A nanobody against Dictyostelium discoideum trafficking protein particle complex subunit 2-like protein

This site on trafficking protein particle complex subunit 2-like protein asks a binder to cover a partly nonpolar surface ringed by charge. A helix presents tyrosine, histidine and cysteine between acidic ends, beside a short strand and an acidic loop.

Target sequence: MKKIVCVAIVGKGNNPLFIQDFSSSITDENKLKLHYIVHCSLDIIEDKPGSNKKLPSDMYLGLLYPTEDYKVYGYLTNTKIKFIIVVLDTSDIKDSDLKLFFKRLQTLFINTTSNPFYKPNSKVESKKFLQEVTNLVPSL

Starting nanobody: QLQLVESGGGLVQAGGSMRLSCAASGTAIISLAGWHRQAPGKQRELVAKISRGRTDYDDSVKGRFTISRDNTKNTVYLQMNSLKVEDTAVYYCAAMGRGDILEFYWGQGTQVTVSS

Predicted complex (target, then binder):
């Protein structure tokens, strides 16, 4: 059973780098709503206190905004990469578990973007990365 | 918490221009808005979307269509230039509204017909 329905990674310039749904029965309509939720989250992240600090640090943002069916959580790296996860609203998840999940996701992202064939700020299209994220999702 | 009403559709000759409007009313604030279209026998597809910090366009309309918003009128626009017969569709406004929760809304649609 997967609590996470979507994982998104968005670049410093608000360009999508990775977006993947994980719902077992996602419809085209729900996939559209998830993309809208991710896009809307970018403005919400920008409004969070500390998002523009001079001394950059990684920042767990917590709950960005609830929706009817989902809770949306954010994490901002010191390089202004945005990690967004969309989770079923009925899930009872501790902040400590979310922080750990984001740190593990960040490790996977750093490893794949350190590959010499990866072009900076481009979409992450590695099948290995997709598999690693897919394996990470149930840990929440 | 939002109602979205599209206007501005109709018949236009290929190469022409048309401007669609999406007026929002209600208690929620538009956070993100977009235009979608559905041609006969096809699935509804994204045309453009706009938030405070970002616009996105489908590749088929880049350079021809411009999405914009006027927060004082709570209205979203789609300026369509260099129209092609292939742009014929029902155009739908969509938005994420911010109230107690973030919710997704559709308008009722407006017909755009591009004749050769």
């Amino acid at each position: 059973m997967k609590k996470i329905v979507c994982v998104a990674i968005v670049g410093k310039g608000n360009n999508p780098l990775f977006i993947q749904d994980f719902s077992s029965s996602i419809t085209d309509e729900n996939k559209l709503k998830l993309h809208y939720i991710v896009h809307c989250s970018l403005d919400i992240i920008e409004d969070k206190p500390g998002s523009n600090k001079k001394l950059p640090s990684d920042m767990y943002l917590g709950l960005l905004y609830p929706t009817e069916d989902y809770k949306v959580y954010g994490y901002l790296t010191n390089t202004k990469i945005k990690f967004i996860i969309v989770v079923l609203d009925t899930s009872d998840i501790k902040d400590s578990d979310l922080k750990l999940f984001f740190k593990r996701l960040q490790t996977l992202f750093i490893n794949t973007t350190s590959n010499p064939f990866y072009k900076p700020n481009s979409k992450v299209e590695s099948k290995k990365f997709l598999q690693e994220v897919t394996n990470l999702v149930p840990s929440l | 918490q939002l109602q979205l009403v599209e206007s501005g559709g109709g018949l236009v000759q290929a190469g022409g221009s048309m401007r669609l409007s999406c007026a929002a009313s209600g208690t929620a604030i538009i956070s993100l808005a977009g235009w979608h279209r559905q041609a006969p026998g096809k699935q509804r597809e994204l045309v453009a979307k706009i938030s405070r910090g970002r616009t996105d366009y489908d590749d088929s309309v880049k350079g021809r269509f411009t999405i914009s918003r006027d927060n004082t009128k709570n209205t979203v626009y789609l300026q369509m230039n260099s129209l092609k017969v292939e742009d014929t569709a029902v155009y739908y406004c969509a938005a994420m509204g911010r109230g107690d929760i973030l919710e997704f809304y559709w308008g009722q649609g407006t017909q755009v017909t591009v004749s050769s």

At the start, CDR1 lies over target Tyr36, His39 and Cys40, CDR2 reaches target Asp43 and Asp47, and CDR3 spans the helix and target Tyr65 to Glu68. All structures and binding effects here are computed, not measured. Every swap is in the binder, and each mutant is built on and compared with the best design so far, the incumbent.

1. Leu32→Val, Gly53→Arg, Met96→Phe and Leu102→Phe together are predicted to boost binding. Binder Arg53 forms salt bridges with target Glu46 and Asp47. Binder Phe96 adds packing against target Ile37, Tyr65 and Thr67, and Phe102 gains a backbone hydrogen bond to target Glu68, while Val32 keeps the leucine's partners. Charge pairing and fuller packing plausibly both help, and all four swaps carry forward.

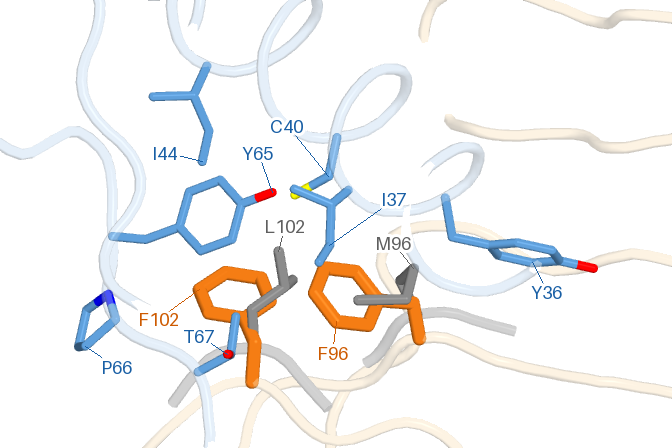
Leu102→Phe and Met96→Phe near target Tyr36, Cys40 and Tyr65, with old side chains gray, new ones orange and target residues blue. Dashes in these pictures mark polar contacts in a single prediction; a bond that most other predictions lack is treated as absent in the text.

2. With Ser31→Phe, Gly34→Leu, Ser51→Lys and Phe102→Thr, predicted affinity is far lower. No reliable pose emerges, so the cause is uncertain. In the incumbent, binder Gly34 hydrogen-bonds to target Tyr36 and Ser51 to target His39 and Asp43, so larger residues may crowd the helix.

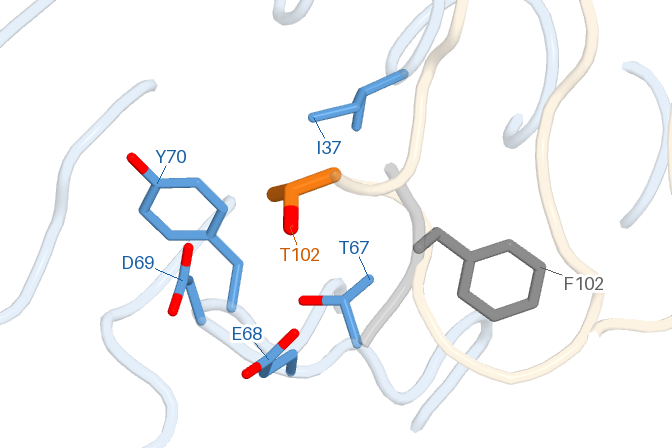
Phe102→Thr near target Ile37, Thr67 and Glu68, with the old binder laid onto the new pose.

3. Ile30→Pro, Arg54→Ile, Phe102→Pro and Phe104→Leu leave predicted binding about level. Binder position 54 trades salt bridges to target Asp43 and Glu46 for packing against Asn14 and Leu42 and a backbone hydrogen bond to His39. Binder Pro102, which has no amide hydrogen, loses the backbone pairing with target Pro66 and Glu68. Gains and losses may cancel, and the incumbent stays.

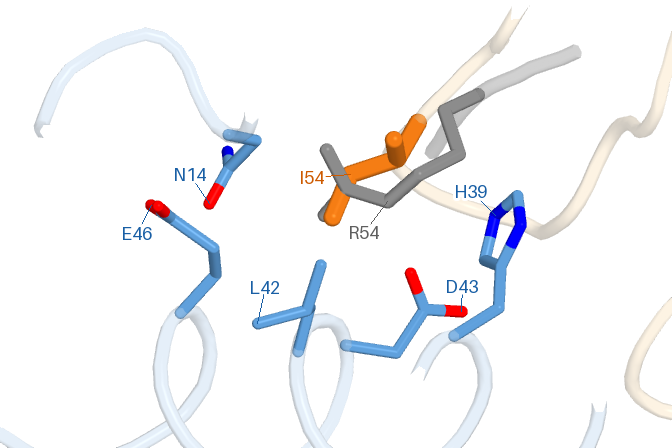
Arg54→Ile among target Asn14, His39, Leu42, Asp43 and Glu46.

4. The mutant with Ala33→Met, Arg54→Ile, Ile101→Val and Glu103→Lys comes out ahead in the prediction and becomes the incumbent. Binder Ile54 again settles against target Asn14, His39 and Leu42, this time with the CDR3 backbone pairing intact. Binder Lys103 rests against target Glu68, probably relieving the repulsion between two carboxylates. Binder Met33 only grazes target Tyr36, and Val101 loses touch with target Glu68.

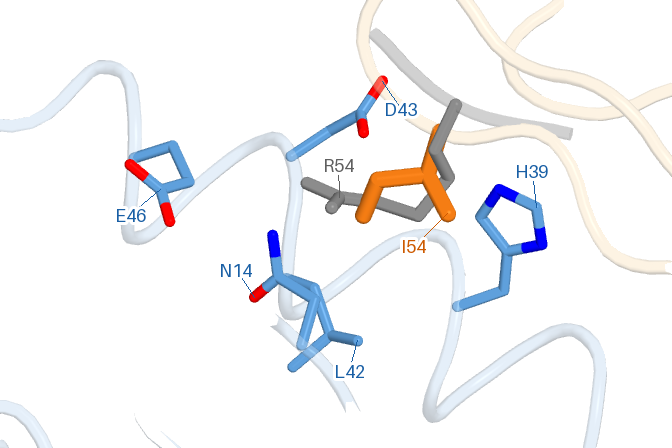
Arg54→Ile beside target Asn14, His39 and Leu42.

5. Val32→Tyr, Arg53→Gly, Phe102→Leu and Phe104→Leu are expected to reduce affinity sharply. The complex has no dependable pose to inspect. Glycine cannot keep the salt bridge to target Asp47, and tyrosine may be too large for the valine's place against target Tyr36, His39 and Cys40.

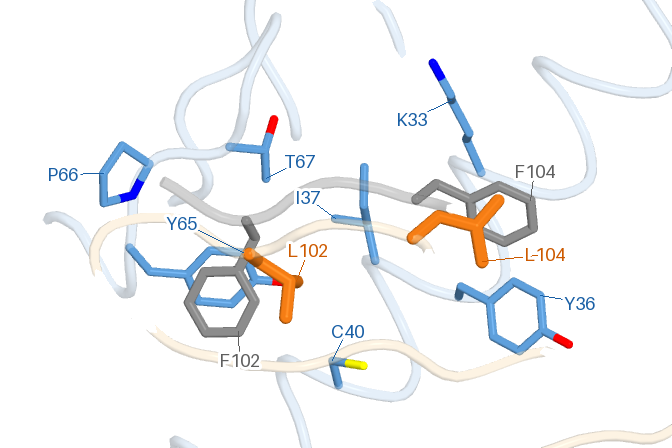
Phe102→Leu and Phe104→Leu near target Lys33, Tyr36, Cys40 and Tyr65.

6. Carrying Val32→Ile, Arg53→Gly and Val101→Ile, the nanobody is predicted to bind worse. Binder Ile32 keeps the same partners, and Ile101 shifts from target Thr67 to Glu68. The likelier cost is in CDR2, where Gly53 makes no lasting contact and neighboring Arg52 loses its bonds to target Asp43 and Asp47.

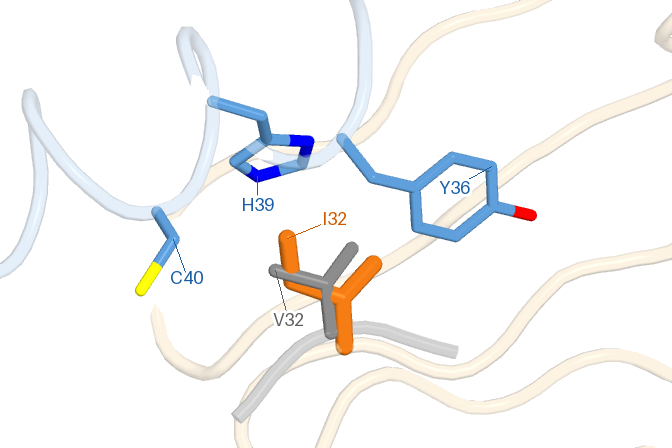
Val32→Ile beside target Tyr36, His39 and Cys40.

7. Ala28→Leu, Thr55→Ile and Phe104→Leu come out slightly behind in the prediction. The first two positions have no stable target contact before or after, and binder Leu104 still meets target Lys33 and Tyr36. These contacts explain little, though elsewhere binder Lys49 loses its hydrogen bond to target His39.

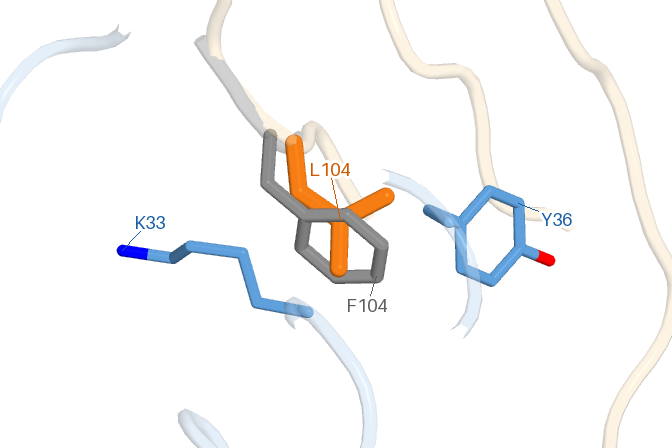
Phe104→Leu beside target Lys33 and Tyr36.

8. Val101→Thr, Phe102→Pro, Lys103→Ser and Phe104→Leu are predicted to diminish binding. Binder Pro102 gives up packing against target Cys40 and Tyr65 as well as the backbone pairing, and Ser103 leaves target Glu68. New hydrogen bonds, including one from binder Thr101 to that glutamate, apparently fail to compensate.

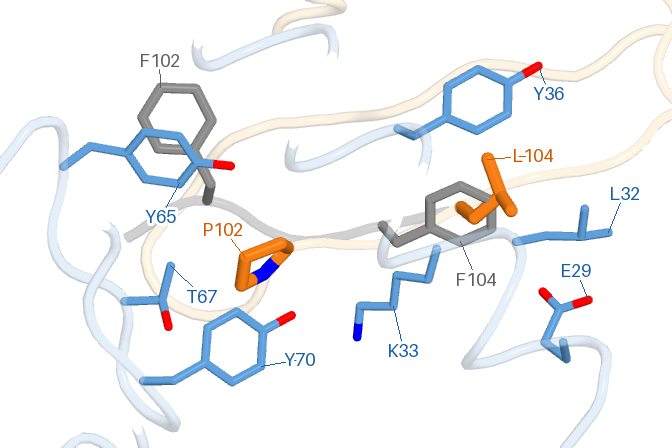
Phe102→Pro and Phe104→Leu near target Lys33, Tyr36, Tyr65 and Thr67.

9. With Arg53→Gly, Ile54→Arg, Val101→Ile and Phe104→Leu, predicted affinity is lower. Binder Arg54 forms salt bridges with target Asp43 and Glu46, but the packing against Asn14 and Leu42 disappears, as do all steady contacts from binder position 53. Arginine one place along seems a poor substitute for the arginine and isoleucine pair.

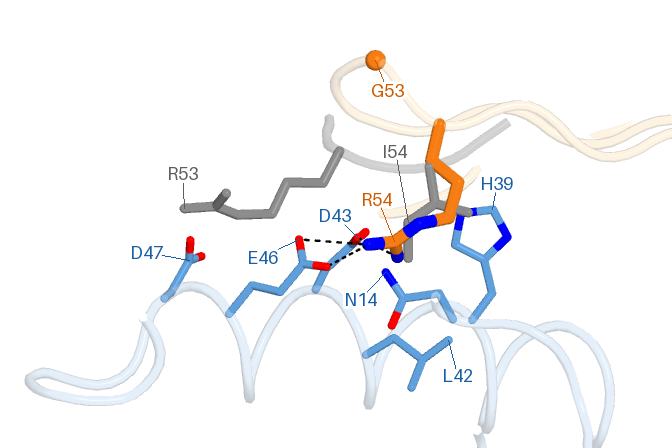
Ile54→Arg and Arg53→Gly near target Leu42, Asp43, Glu46 and Asp47.

10. Val32→Ile, Arg53→Gly, Ile54→Arg and Phe96→Met come out far behind in the prediction. CDR2 changes much as in mutant 9, while binder Met96 keeps target Tyr36 and Cys40 but no longer reaches Ile37 or Tyr65. Thinner central packing may compound the CDR2 losses.

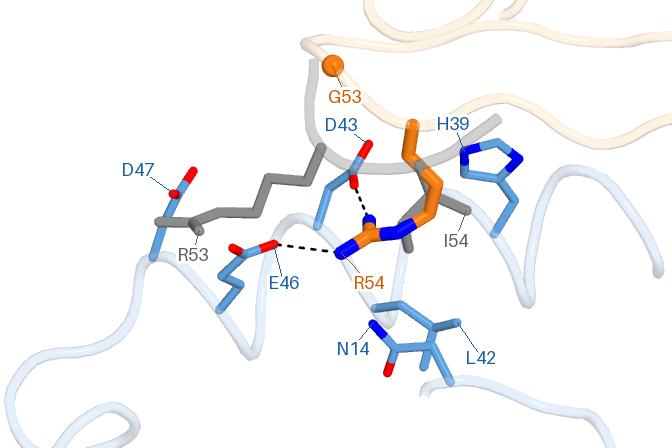
Ile54→Arg and Arg53→Gly near target Asn14, His39, Asp43 and Asp47.

11. A mutant combining Val32→Tyr, Arg53→Gly, Ile54→Arg and Phe102→Leu is predicted to bind much worse. Its placement is too uncertain to assign contacts. It shares three swaps with mutant 5, so keeping binder Phe104 and adding Arg54 does not rescue that combination.

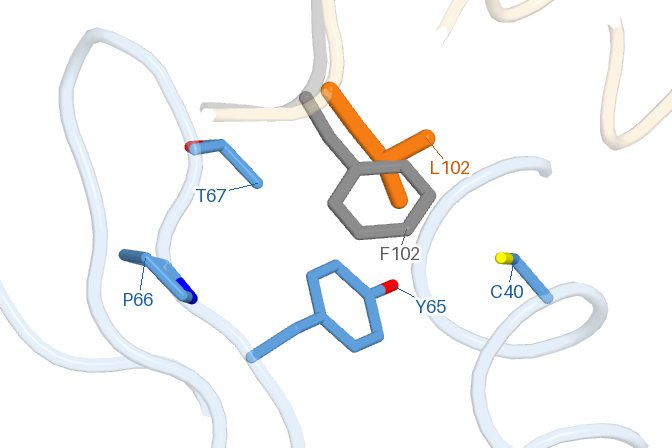
Phe102→Leu near target Cys40, Tyr65, Pro66 and Thr67.

12. Val32→His, Arg53→Asn, Ala94→Gly and Phe102→Trp are expected to reduce affinity greatly. Binder Trp102 reaches target Ile44 but loses the backbone bond to Pro66. Binder Asn53 fails to engage the acidic patch, Gly94 merely brushes target Tyr36, and Ser51 comes off target His39, although His32 keeps the valine's partners. The helix appears less well held overall.

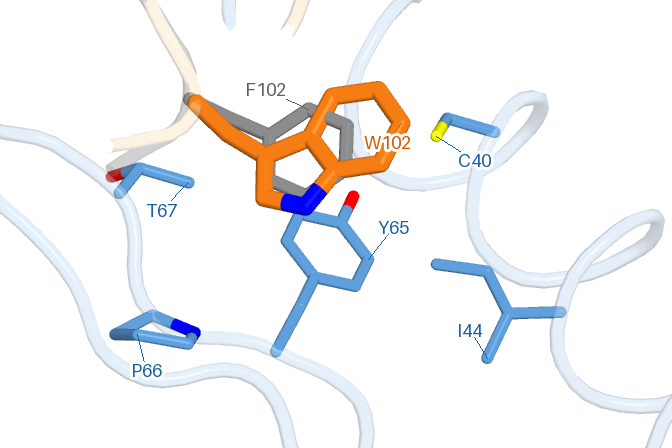
Phe102→Trp among target Cys40, Ile44, Tyr65 and Pro66.

13. After Lys49→Gln, Ile54→His, Phe102→Ile and Phe104→Gln, predicted affinity is far lower. No trustworthy pose shows why. The swaps replace binder Lys49, which lies along target His35, Tyr36 and His39, and make two nonpolar contact residues more polar, any of which could matter.

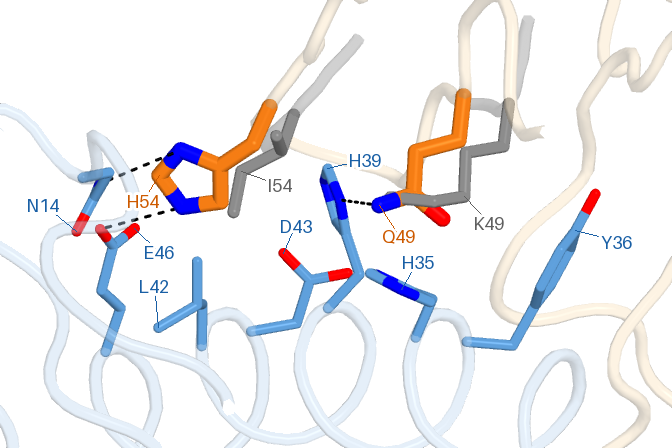
Ile54→His and Lys49→Gln near target His35, Tyr36, His39 and Leu42.

14. Lys49→Tyr, Ile54→Lys and Phe102→Tyr are predicted to diminish binding severely. Binder Tyr102 preserves the phenylalanine's contacts, so suspicion falls on the surroundings of target His39. Binder Tyr49 still hydrogen-bonds to that histidine, but Lys54 scarcely reaches it, and binder Val32 and Ser51 lose contact with it.

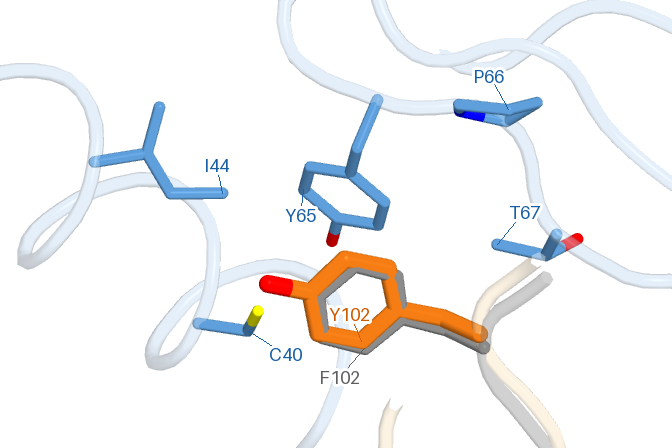
Phe102→Tyr near target Cys40, Tyr65 and Thr67.

15. Arg53→Tyr, Phe96→Leu, Val101→Thr and Phe102→Tyr come out roughly even in the prediction and are not kept. Binder Tyr53 lies along the acidic patch and hydrogen-bonds to target Asp43 and Asp47, suggesting that a neutral donor can stand in for arginine. Binder Leu96 loses target Ile37 and Tyr65, a loss that is either small or offset, while Thr101 and Tyr102 keep their predecessors' partners.

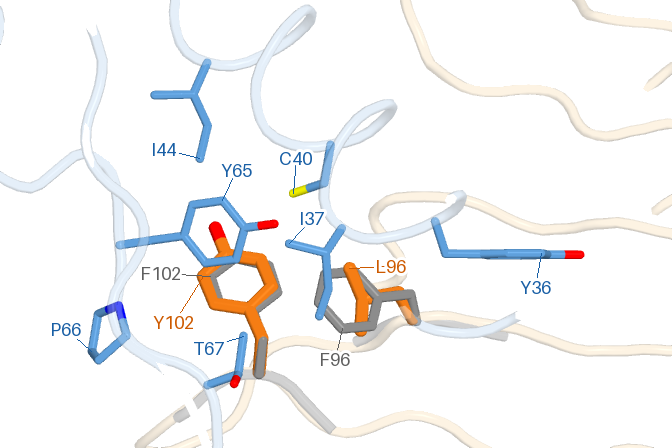
Phe102→Tyr and Phe96→Leu near target Tyr36, Ile37, Cys40 and Tyr65.

16. With Arg52→Lys, Arg53→Tyr, Phe96→Val and Phe104→Glu, the nanobody is predicted to bind far worse. Binder Lys52 retains the salt bridge to target Asp47, and Tyr53 sits as in mutant 15. The likelier causes are binder Val96, which reaches only target Tyr36, and binder Glu104, which leaves that ring and puts negative charge near target Glu29.

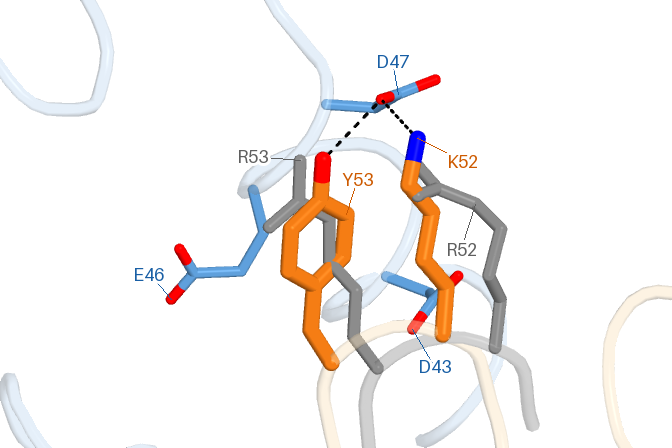
Arg53→Tyr and Arg52→Lys beside target Asp43, Glu46 and Asp47.

17. Ser31→Met, Gly97→Ala, Val101→Thr and Phe104→Leu are expected to reduce affinity. Binder Met31 packs against target Cys40, which serine only skims, but Thr101 slips from target Pro66 and Thr67 to Glu68. Binder Lys49 and Ala94 also lose helix contacts. Binder Ala97 has no steady partner, so any effect it has is probably through loop shape.

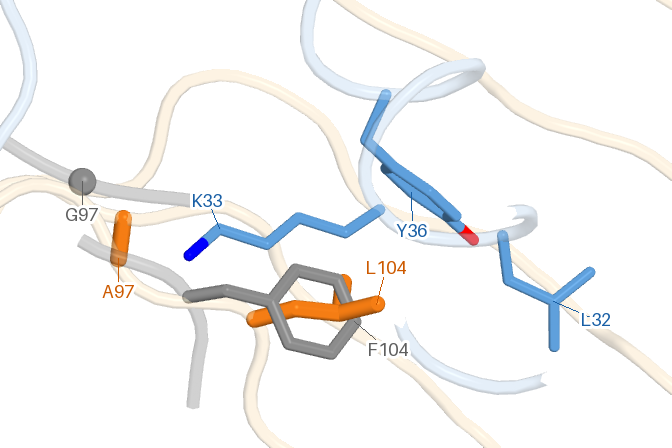
Phe104→Leu and Gly97→Ala with target Leu32, Lys33 and Tyr36.

18. Ile30→Pro, Ser31→Met and Phe104→Leu come out slightly ahead in the prediction and are kept. Binder Met31 again covers target Cys40, and Leu104 retains target Lys33 and Tyr36. Binder Pro30 makes no lasting contact but may stiffen CDR1. Elsewhere, binder Phe102 reaches target Ile44 and Arg53 gains a backbone hydrogen bond to target Asp43, so no single swap can take the credit.

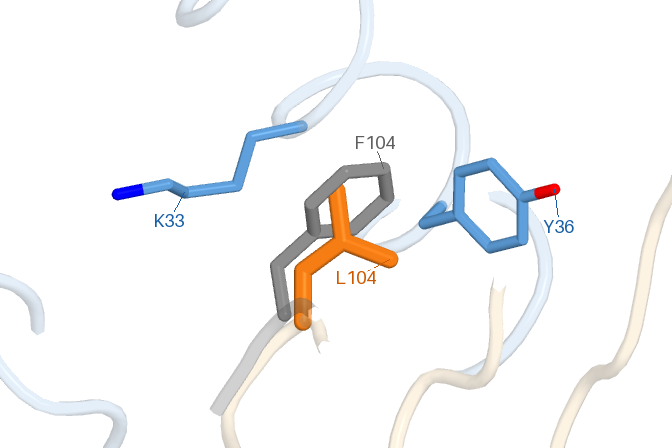
Phe104→Leu next to target Lys33 and Tyr36.

Mutant 18 is the best design overall, combining the swaps of mutants 1, 4 and 18. Its interface is modelled with confidence, and it is predicted to bind far better than the starting nanobody.

Final sequence: QLQLVESGGGLVQAGGSMRLSCAASGTAIPMVMGWHRQAPGKQRELVAKISRRITDYDDSVKGRFTISRDNTKNTVYLQMNSLKVEDTAVYYCAAFGRGDVFKLYWGQGTQVTVSS

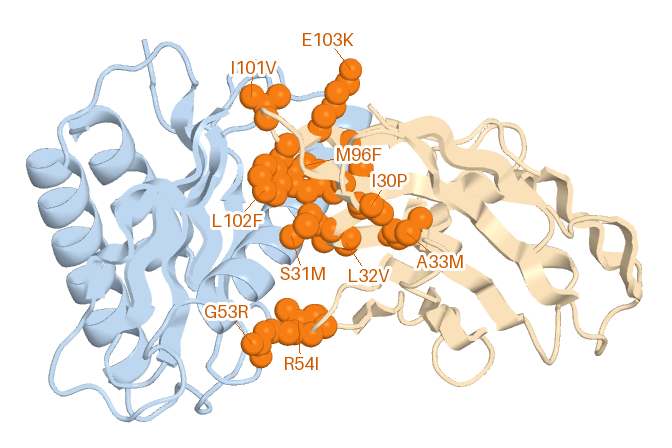
The whole final complex, with the target pale blue, the binder pale orange and side chains that differ from the start as orange spheres.

The predictions favor a nonpolar center with polar partners at its edges, though each preference is inferred from grouped swaps. Around target Tyr36 and Cys40, they favor compact Val32 and large hydrophobic Phe96 on the binder, with leucine or phenylalanine at 104 and perhaps methionine at 31. Along the target strand, they favor binder Phe102, or possibly tyrosine, with its backbone paired to target Pro66, and Lys103 facing target Glu68.

In CDR2, the favored arrangement keeps Lys49 and Ser51 hydrogen-bonded to target His39 and places nonpolar Ile54 against target Leu42. The target's Asp43, Glu46 and Asp47 are best met by binder Arg52 and a long hydrogen-bond donor at 53, such as arginine or tyrosine. The predictions disfavor combinations with glycine or asparagine at binder position 53, rings at 32, acidic residues near target Glu29 or Glu68, or changes that loosen the contacts around target His39.